Target, the transcriptional regulator SbtR-like C-terminal domain-containing protein from Bacteria: MRAAGTRLLTRAQAEGMARTDIDGTDLFALARSLAWLSDQPSLAPRADHLFDVVVSAIVTSAGSRDVERAP

Starting binder, which serves as the first template: MEELEEFLEKVIESSEDDEELKAGYLIFRILKKIVEEAGGKKSSERAEKYKEFLEEAMEAFAEFIKKRLGPGKAEEFVEKIKKFLSEL

Predicted complex (target, then binder):
Amino acid sequence: MRAAGTRLLTRAQAEGMARTDIDGTDLFALARSLAWLSDQPSLAPRADHLFDVVVSAIVTSAGSRDVERAP
Amino acid sequence: MEELEEFLEKVIESSEDDEELKAGYLIFRILKKIVEEAGGKKSSERAEKYKEFLEEAMEAFAEFIKKRLGPGKAEEFVEKIKKFLSEL
């Protein structure tokens, strides 16, 4: 799944759907971290929220930017 | 899509301790969400373009399931995919 995940992430980046400063290794590491969190009783309730945070960080924002232009 | 995700959650639960399966499932979910959010509310025109992306992601995950859990589970997943894609 890692090779396919890398290929598909690269295509998403080329299509402008995902941030370009991460790669398939980063994606895999995040996925494993989220899986680990789901196994921790104290953190499992947060796993869905953190999954959404990770997705939001990867998806290219269409109308929202943190800092891009002079003020 | 809820039925597809429900099927996959059951597969993950029944395959406990398979770290690679869990990570692969989460990679699939992340990719799916990226496409869904990039398509957004005005995705009727983009939906067809992103549908091809999603089909490729689902095929890759079906091959992964086949290797980890055998062809029977992979065939069940493929049938859920076909139903989901026919509703797009």
């Amino acid at each position: 799944m890692r090779a396919a995940g890398t290929r598909l992430l690269t295509r998403a980046q080329a299509e402008g759907m995902a941030r370009t400063d991460i790669d398939g290794t980063d994606l895999f590491a995040l996925a494993r971290s989220l899986a680990w969190l789901s196994d921790q009783p104290s953190l499992a309730p947060r796993a869905d929220h953190l999954f959404d945070v990770v997705v939001s960080a990867i998806v290219t924002s269409a109308g929202s930017r943190d800092v891009e232009r002079a003020p | 899509m809820e039925e597809l995700e429900e099927f996959l959650e059951k597969v993950i639960e029944s395959s406990e301790d398979d770290e690679e399966l869990k990570a692969g499932y989460l990679i699939f979910r992340i990719l799916k969400k990226i496409v869904e959010e990039a398509g957004g509310k005005k995705s009727s025109e983009r939906a067809e373009k992103y549908k091809e992306f999603l089909e490729e992601a689902m095929e890759a995950f079906a091959e992964f399931i086949k290797k980890r859990l055998g062809p029977g589970k992979a065939e069940e997943f493929v049938e859920k995919i076909k139903k989901f894609l026919s509703e797009l």

Everything said here about binding is computed from predicted structures, and no experiment has yet tested it.

## Design 1: A23M, K33R, F53K

What happens when the binder takes three substitutions at once, A23M and K33R on helix 2 and F53K on helix 3?

Result: the design comes out behind in the prediction, and the template stays. In the template, F53 rests against the target's L8, R11 and A12, K33 lies along F51 and V55, and A23 makes only slight contact. The model finds no reliable placement for the variant, so its new contacts can't be read. One likely problem is F53K, which brings a positive charge towards the target's R11.

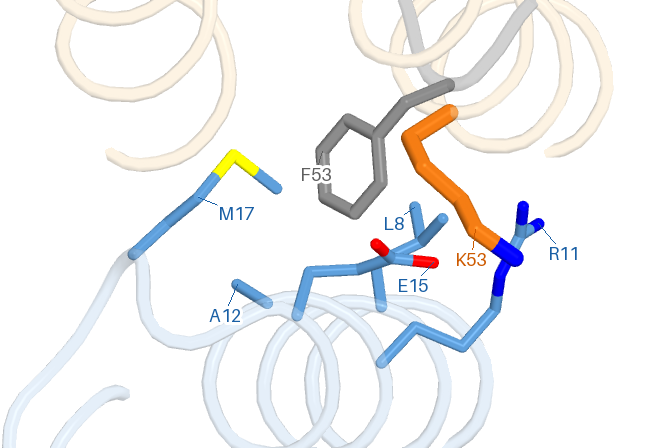
Close-up of F53K laid onto the earlier design's pose, with the old side chain gray, the new one orange and target residues L8, R11, A12, E15 and M17 blue. Each close-up shows one of several predicted models, with close polar atoms joined by dashes; some don't hold up in repeat predictions, and the text doesn't count them.

## Design 2: L31F, K33F

Can two phenylalanines, L31F and K33F, replace a leucine and a lysine on helix 2?

Result: this one also comes out behind in the prediction, so the template is unchanged. F31 still touches the target's L8, as L31 did. F33 keeps V55 but exchanges F51 for V59, while nearby I34 loses I58 and I30 gains V55. The contacts are reshuffled more than lost, and they don't clearly explain the drop. Perhaps the larger rings fit less easily here, though the pair can't be separated.

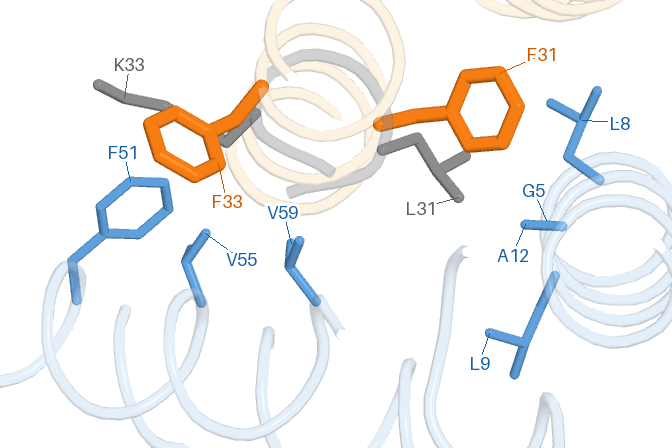
Close-up of L31F and K33F beside target residues G5, L8, L9, A12, F51, V55 and V59.

## Design 3: A60S

Does a single small, polar substitution, A60S near the end of helix 3, change anything?

Result: it comes out level with the template in the prediction, and the template is kept. Both A60 and S60 only graze the target's M1 and A4. The two side chains are close in size, and with so little contact at stake, the added hydroxyl probably has little to gain or lose.

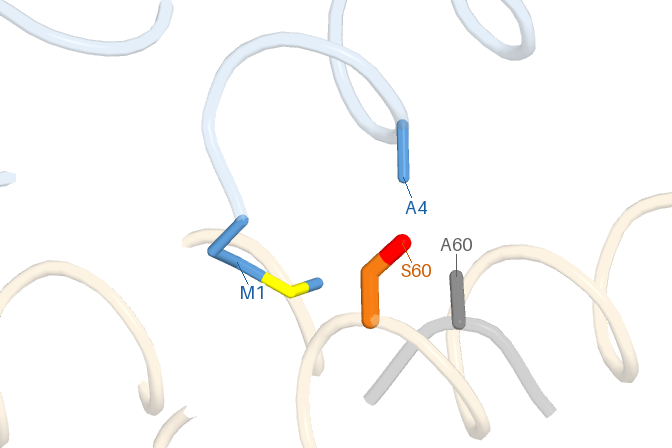
Close-up of A60S beside target residues M1 and A4.

## Design 4: E19Q, L26Y, F53D

How does the binder fare with E19Q and L26Y on helix 2 and F53D on helix 3?

Result: the design comes out ahead in the prediction, and all three substitutions enter the template. E19 had a salt bridge with the target's R32; Q19 instead hydrogen-bonds to D39 and to the backbone of W36. Y26 keeps L26's contacts with A31, L34, A35 and F51 and adds S38. D53 gives up A12 but forms salt bridges with R7 and R11, a natural match of opposite charges. The whole pose also shifts, with K49 losing its salt bridge to E15 and R29 gaining one to D48, so the credit can't be divided.

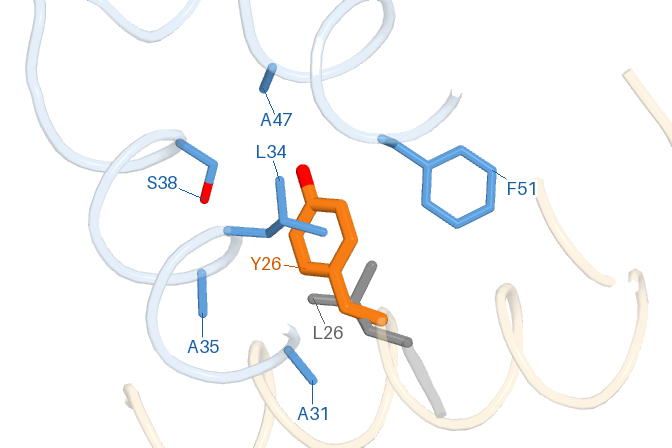
Close-up of L26Y beside target residues A31, L34, A35, S38, A47 and F51.

## Design 5: L31A, Y50S, L54E

What if three larger side chains are exchanged, through L31A on helix 2 and Y50S and L54E on helix 3?

Result: this design comes out far behind in the prediction, and the template stays. There, Y50 lies against the target's L8, R11, A12 and E15 and hydrogen-bonds to E15, L31 covers G5 and L8, and L54 just reaches L8. The variant has no dependable modelled placement, so its contacts are unknown. Losing so much nonpolar surface at once is a plausible cause, but no single substitution can be blamed.

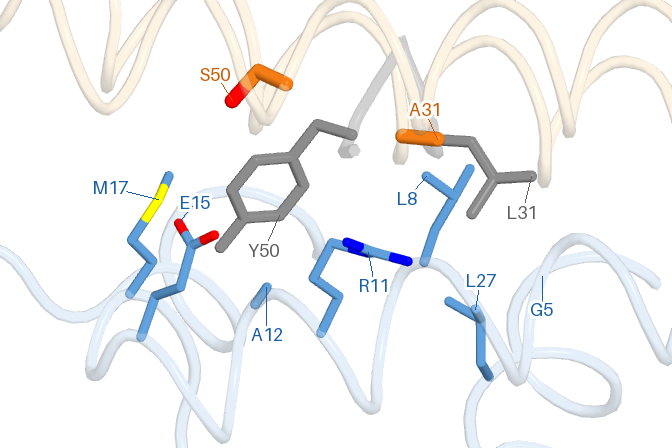
Close-up of Y50S and L31A beside target residues G5, L8, R11, A12, E15, M17 and L27.

## Design 6: A57V

Is there anything to gain from a slightly larger side chain at A57V on helix 3?

Result: the prediction puts it level with the template, which is kept. A57 lightly touches the target's M1, A4 and G5, whereas V57 settles more firmly against A4 alone. Valine's extra bulk seems to trade breadth for closeness, with no visible net effect.

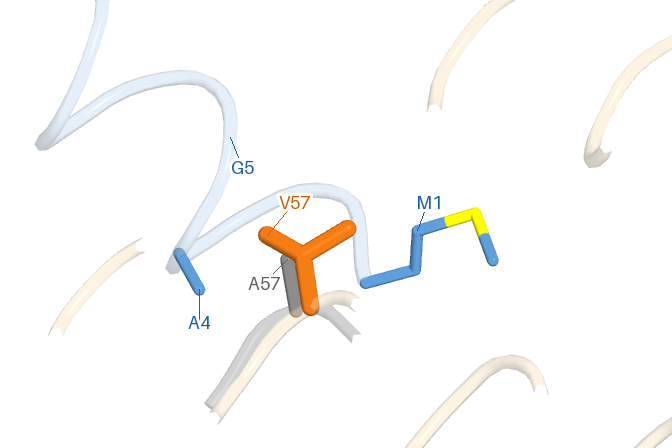
Close-up of A57V beside target residues M1, A4 and G5.

## Design 7: A23L, E56K

What do A23L on helix 2 and a reversal of charge, E56K on helix 3, do together?

Result: the pair comes out level in the prediction, and neither substitution is carried forward. L23 holds the target's R32 as A23 did and adds A31. K56 loses E56's salt bridge with R7 and most of its contact with A4. Elsewhere, R46 gains E15 while K42 loses M17. The added nonpolar contact may offset the lost charge pair, but the two effects weren't tested apart.

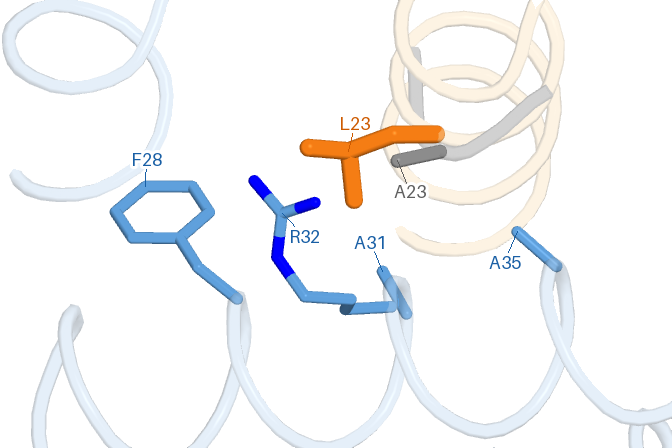
Close-up of A23L beside target residues F28, A31, R32 and A35.

## Design 8: E20P, K22R, V35Y

Can helix 2 take E20P, K22R and V35Y in one step?

Result: the design comes out level in the prediction, and the template does not change. P20 has no lasting contact, so E20's salt bridge with the target's R32 is gone. R22 still lies on A35 but exchanges K22's salt bridge with D39 for a hydrogen bond to S38. Y35 touches L8 less than V35 did. These look like losses, and the small gains at I30 and R46 don't fully explain why the ranking holds.

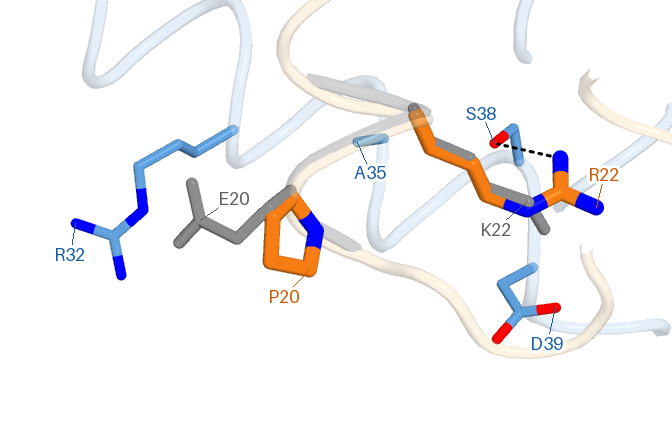
Close-up of K22R and E20P beside target residues R32, A35, S38 and D39.

## Design 9: G40R, L54F

What follows from G40R at the end of helix 2 and L54F on helix 3?

Result: the design comes out ahead in the prediction, and both substitutions join the template. Residue 40 has no steady contact with the target before or after. F54, however, lies firmly against L8, which L54 only grazed; a larger nonpolar side chain plausibly covers it better. Y50 also gains a hydrogen bond to the backbone of R11, and A57 reaches M1 and A4, while E20 loses R32. L54F has the clearer contact-based case, but G40R can't be ruled out as a contributor.

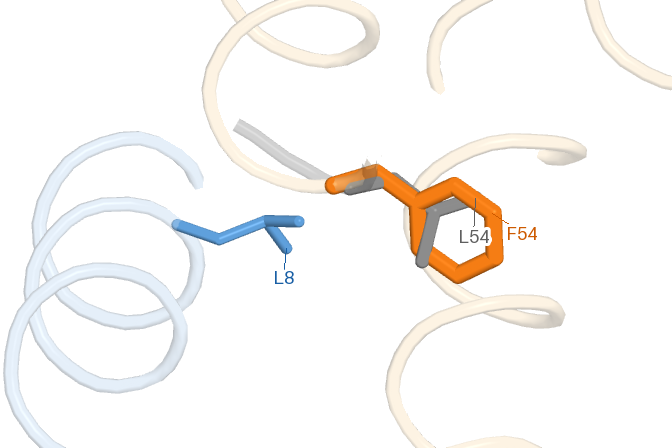
Close-up of L54F beside target residue L8.

## Design 10: Y26L, I34Y, R46K

Suppose Y26L returns the starting leucine, alongside I34Y on helix 2 and R46K on helix 3. How does the binder rank?

Result: it comes out far behind in the prediction, so the template stands. L26 keeps every target contact listed for Y26: A31, L34, A35 and F51. Y34 reaches well beyond I34's L8, to L9, A12, A18 and V59. K46 loses R46's salt bridge with E15, though K42 forms one there. The contacts don't account for so large a drop; a bulky tyrosine at 34 may fit poorly, but that is only a guess.

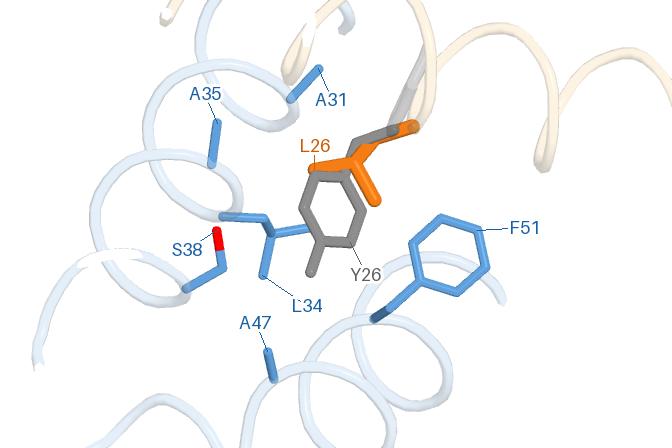
Close-up of Y26L beside target residues A31, L34, A35, S38, A47 and F51.

## Design 11: I27L, E56V, A57L

Do three nonpolar substitutions, I27L on helix 2 with E56V and A57L on helix 3, serve the binder?

Result: the design comes out behind in the prediction, and none is kept. L27 stays on the target's M1 and F28 but exchanges A31 for L27 of the target. V56 keeps A4 yet loses the salt bridge with R7, and L57 touches the same M1 and A4 as A57. The missing charge pair is one possible reason, though the three changes are not separated.

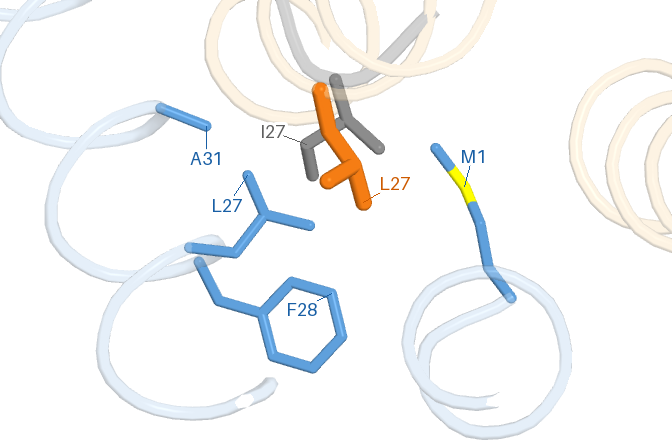
Close-up of I27L beside target residues M1, L27, F28 and A31.

## Design 12: Y50F

How much does the hydroxyl of Y50 matter? Y50F on helix 3 removes it and leaves the ring.

Result: the substitution comes out level in the prediction, and Y50 stays in the template. F50 loses the hydrogen bonds to E15 and to the backbone of R11. It still covers the target's L8, R11, A12 and E15, and adds M17. The aromatic ring therefore seems to matter more here than the hydroxyl.

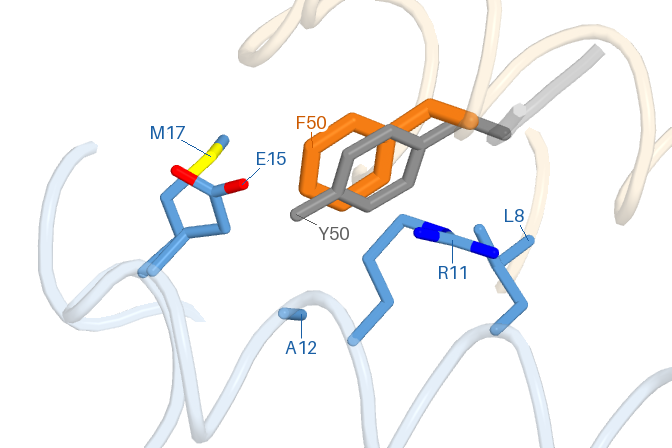
Close-up of Y50F beside target residues L8, R11, A12, E15 and M17.

## Design 13: A38L, Y50F, E56L

What if Y50F is joined by A38L on helix 2 and E56L on helix 3?

Result: the combination comes out behind in the prediction, and the template holds. L38 touches A12 as well as M17 of the target. F50 again lacks the hydrogen bonds, and this time A12 too. L56 loses the salt bridge with R7 and only skims A4. Since Y50F alone ranked level, the drop more likely involves the other two, with the lost charge pair a candidate.

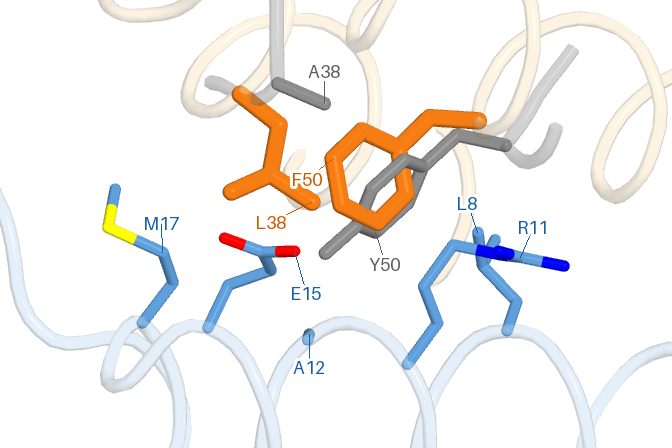
Close-up of Y50F and A38L beside target residues L8, R11, A12, E15 and M17.

## Design 14: Y26I, A38E

Where does the binder land with Y26I and A38E, both on helix 2?

Result: it comes out far behind in the prediction, leaving the template as it was. I26 keeps A31, L34 and F51 of the target but loses A35, which K22 also lets go. A38 lay on M17; E38 instead sits near E15, and two negative charges tend to repel. That clash of charge may weigh heavily, although the smaller, non-aromatic I26 could contribute.

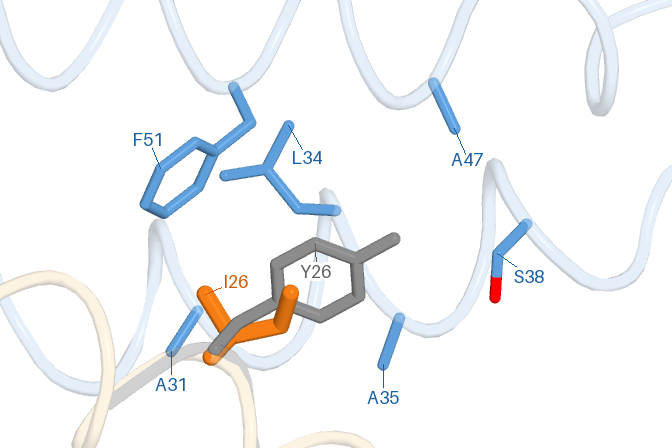
Close-up of Y26I beside target residues A31, L34, A35, S38, A47 and F51.

## Design 15: Y26L, Y50I, D53K

Three interface positions change together: Y26L on helix 2, and Y50I and D53K on helix 3. Does the binder keep its place?

Result: it comes out behind in the prediction, and the template remains. L26 retains Y26's contacts. I50 loses L8, R11 and both hydrogen bonds, holding A12, E15 and M17. K53 still lies against the target's R7, L8 and R11, but the salt bridges are gone. Putting positive charge beside two arginines is a likely weakness, as it may have been with F53K.

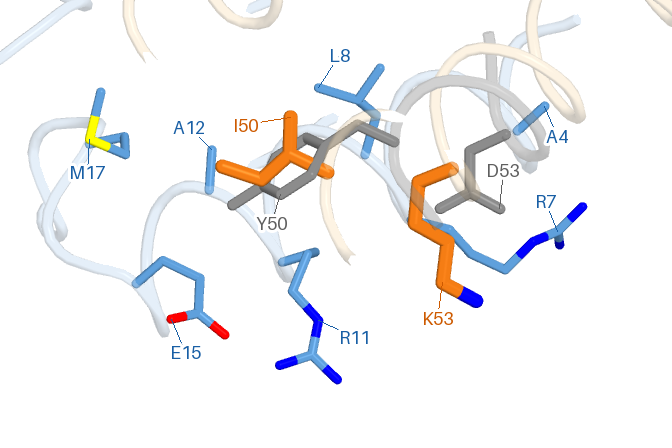
Close-up of Y50I and D53K beside target residues A4, R7, L8, R11, A12, E15 and M17.

## Design 16: A23L, Y26M, L31H

Can helix 2 absorb A23L, Y26M and L31H at once?

Result: the design comes out level in the prediction, so nothing is carried forward. L23 adds F28 and A31 to A23's contact with the target's R32. M26 gives up F51 but keeps A31, L34 and A35, and H31 stays on G5 and L8. D53 loses its salt bridge with R7, while E20 gains one with R32. Gains and losses may roughly cancel.

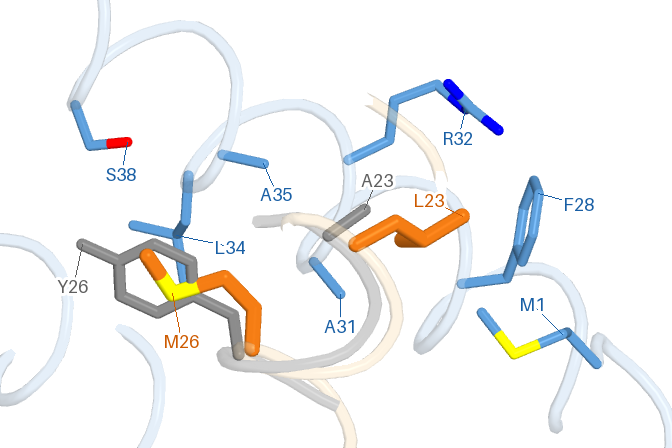
Close-up of Y26M and A23L beside target residues M1, F28, A31, R32, L34, A35 and S38.

## Design 17: I27A

What does trimming one side chain on helix 2, with I27A alone, do?

Result: the substitution comes out ahead in the prediction, and A27 enters the template. A27 keeps the target's M1 and F28 but loses A31, while Y26 regains S38. Fewer direct contacts accompany a better rank, so contact number isn't the explanation. A smaller side chain may simply fit more comfortably here.

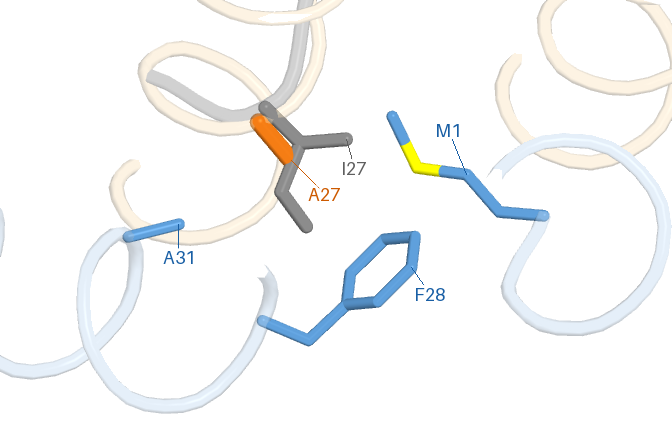
Close-up of I27A beside target residues M1, F28 and A31.

## Design 18: Y50F

With A27 now in the template, does Y50F behave as it did before?

Result: once more it comes out level in the prediction, and Y50 is retained. F50 covers the same target residues as Y50, namely L8, R11, A12, E15 and M17, but loses the hydrogen bonds to E15 and to the backbone of R11. New salt bridges from K42 to E15 and E20 to R32 may make up for them.

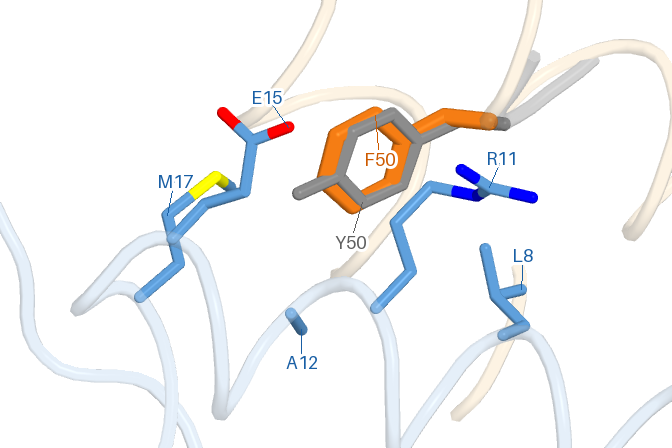
Close-up of Y50F beside target residues L8, R11, A12, E15 and M17.

## The leading design

The best-ranked binder is design 17, which carries E19Q, L26Y, I27A, G40R, F53D and L54F. It comes out far ahead of the starting binder in the prediction: MEELEEFLEKVIESSEDDQELKAGYYAFRILKKIVEEAGRKKSSERAEKYKEDFEEAMEAFAEFIKKRLGPGKAEEFVEKIKKFLSEL

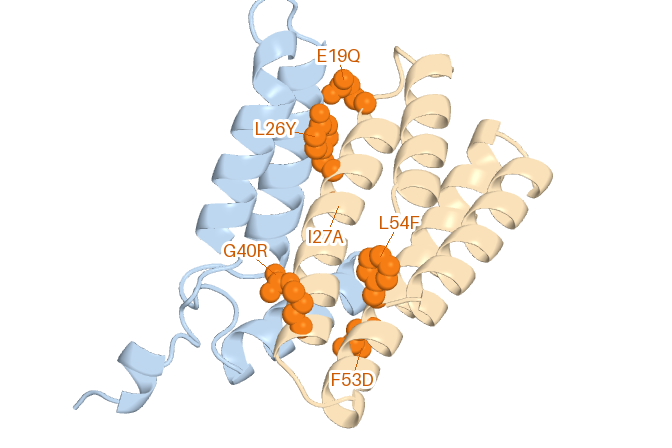
The whole final complex, with the target pale blue, the binder pale orange and the side chains that differ from the start shown as orange spheres.

## What this target wants from a binder

The predictions favor a binder whose helix 2 lies along the target's A31, L34, A35 and F51 while helix 3 covers L8, R11 and E15. At 50, an aromatic ring is the safest choice: phenylalanine alone matches tyrosine, while serine and isoleucine appear only in weaker combinations. At 26, tyrosine belongs to the leading design, though methionine is tolerated in one combination, and no change there was tested alone.

Near the target's R7 and R11, negative charge is favored. Aspartate at 53 pairs with both, and lysine there appears only in designs that fall behind. Glutamate at 56 pairs with R7, but its need is less certain, since lysine ranks level alongside A23L. Near the target's E15, avoid adding negative charge, as A38E suggests; R46 and K42 suit that spot better.

Size needs care. Alanine at 27 is the clearest lesson, because it improves the rank by itself. Phenylalanine at 54 covers L8 well, though it arrived with G40R. At the edge, near M1 and A4, positions 57 and 60 tolerate small changes and offer little predicted gain.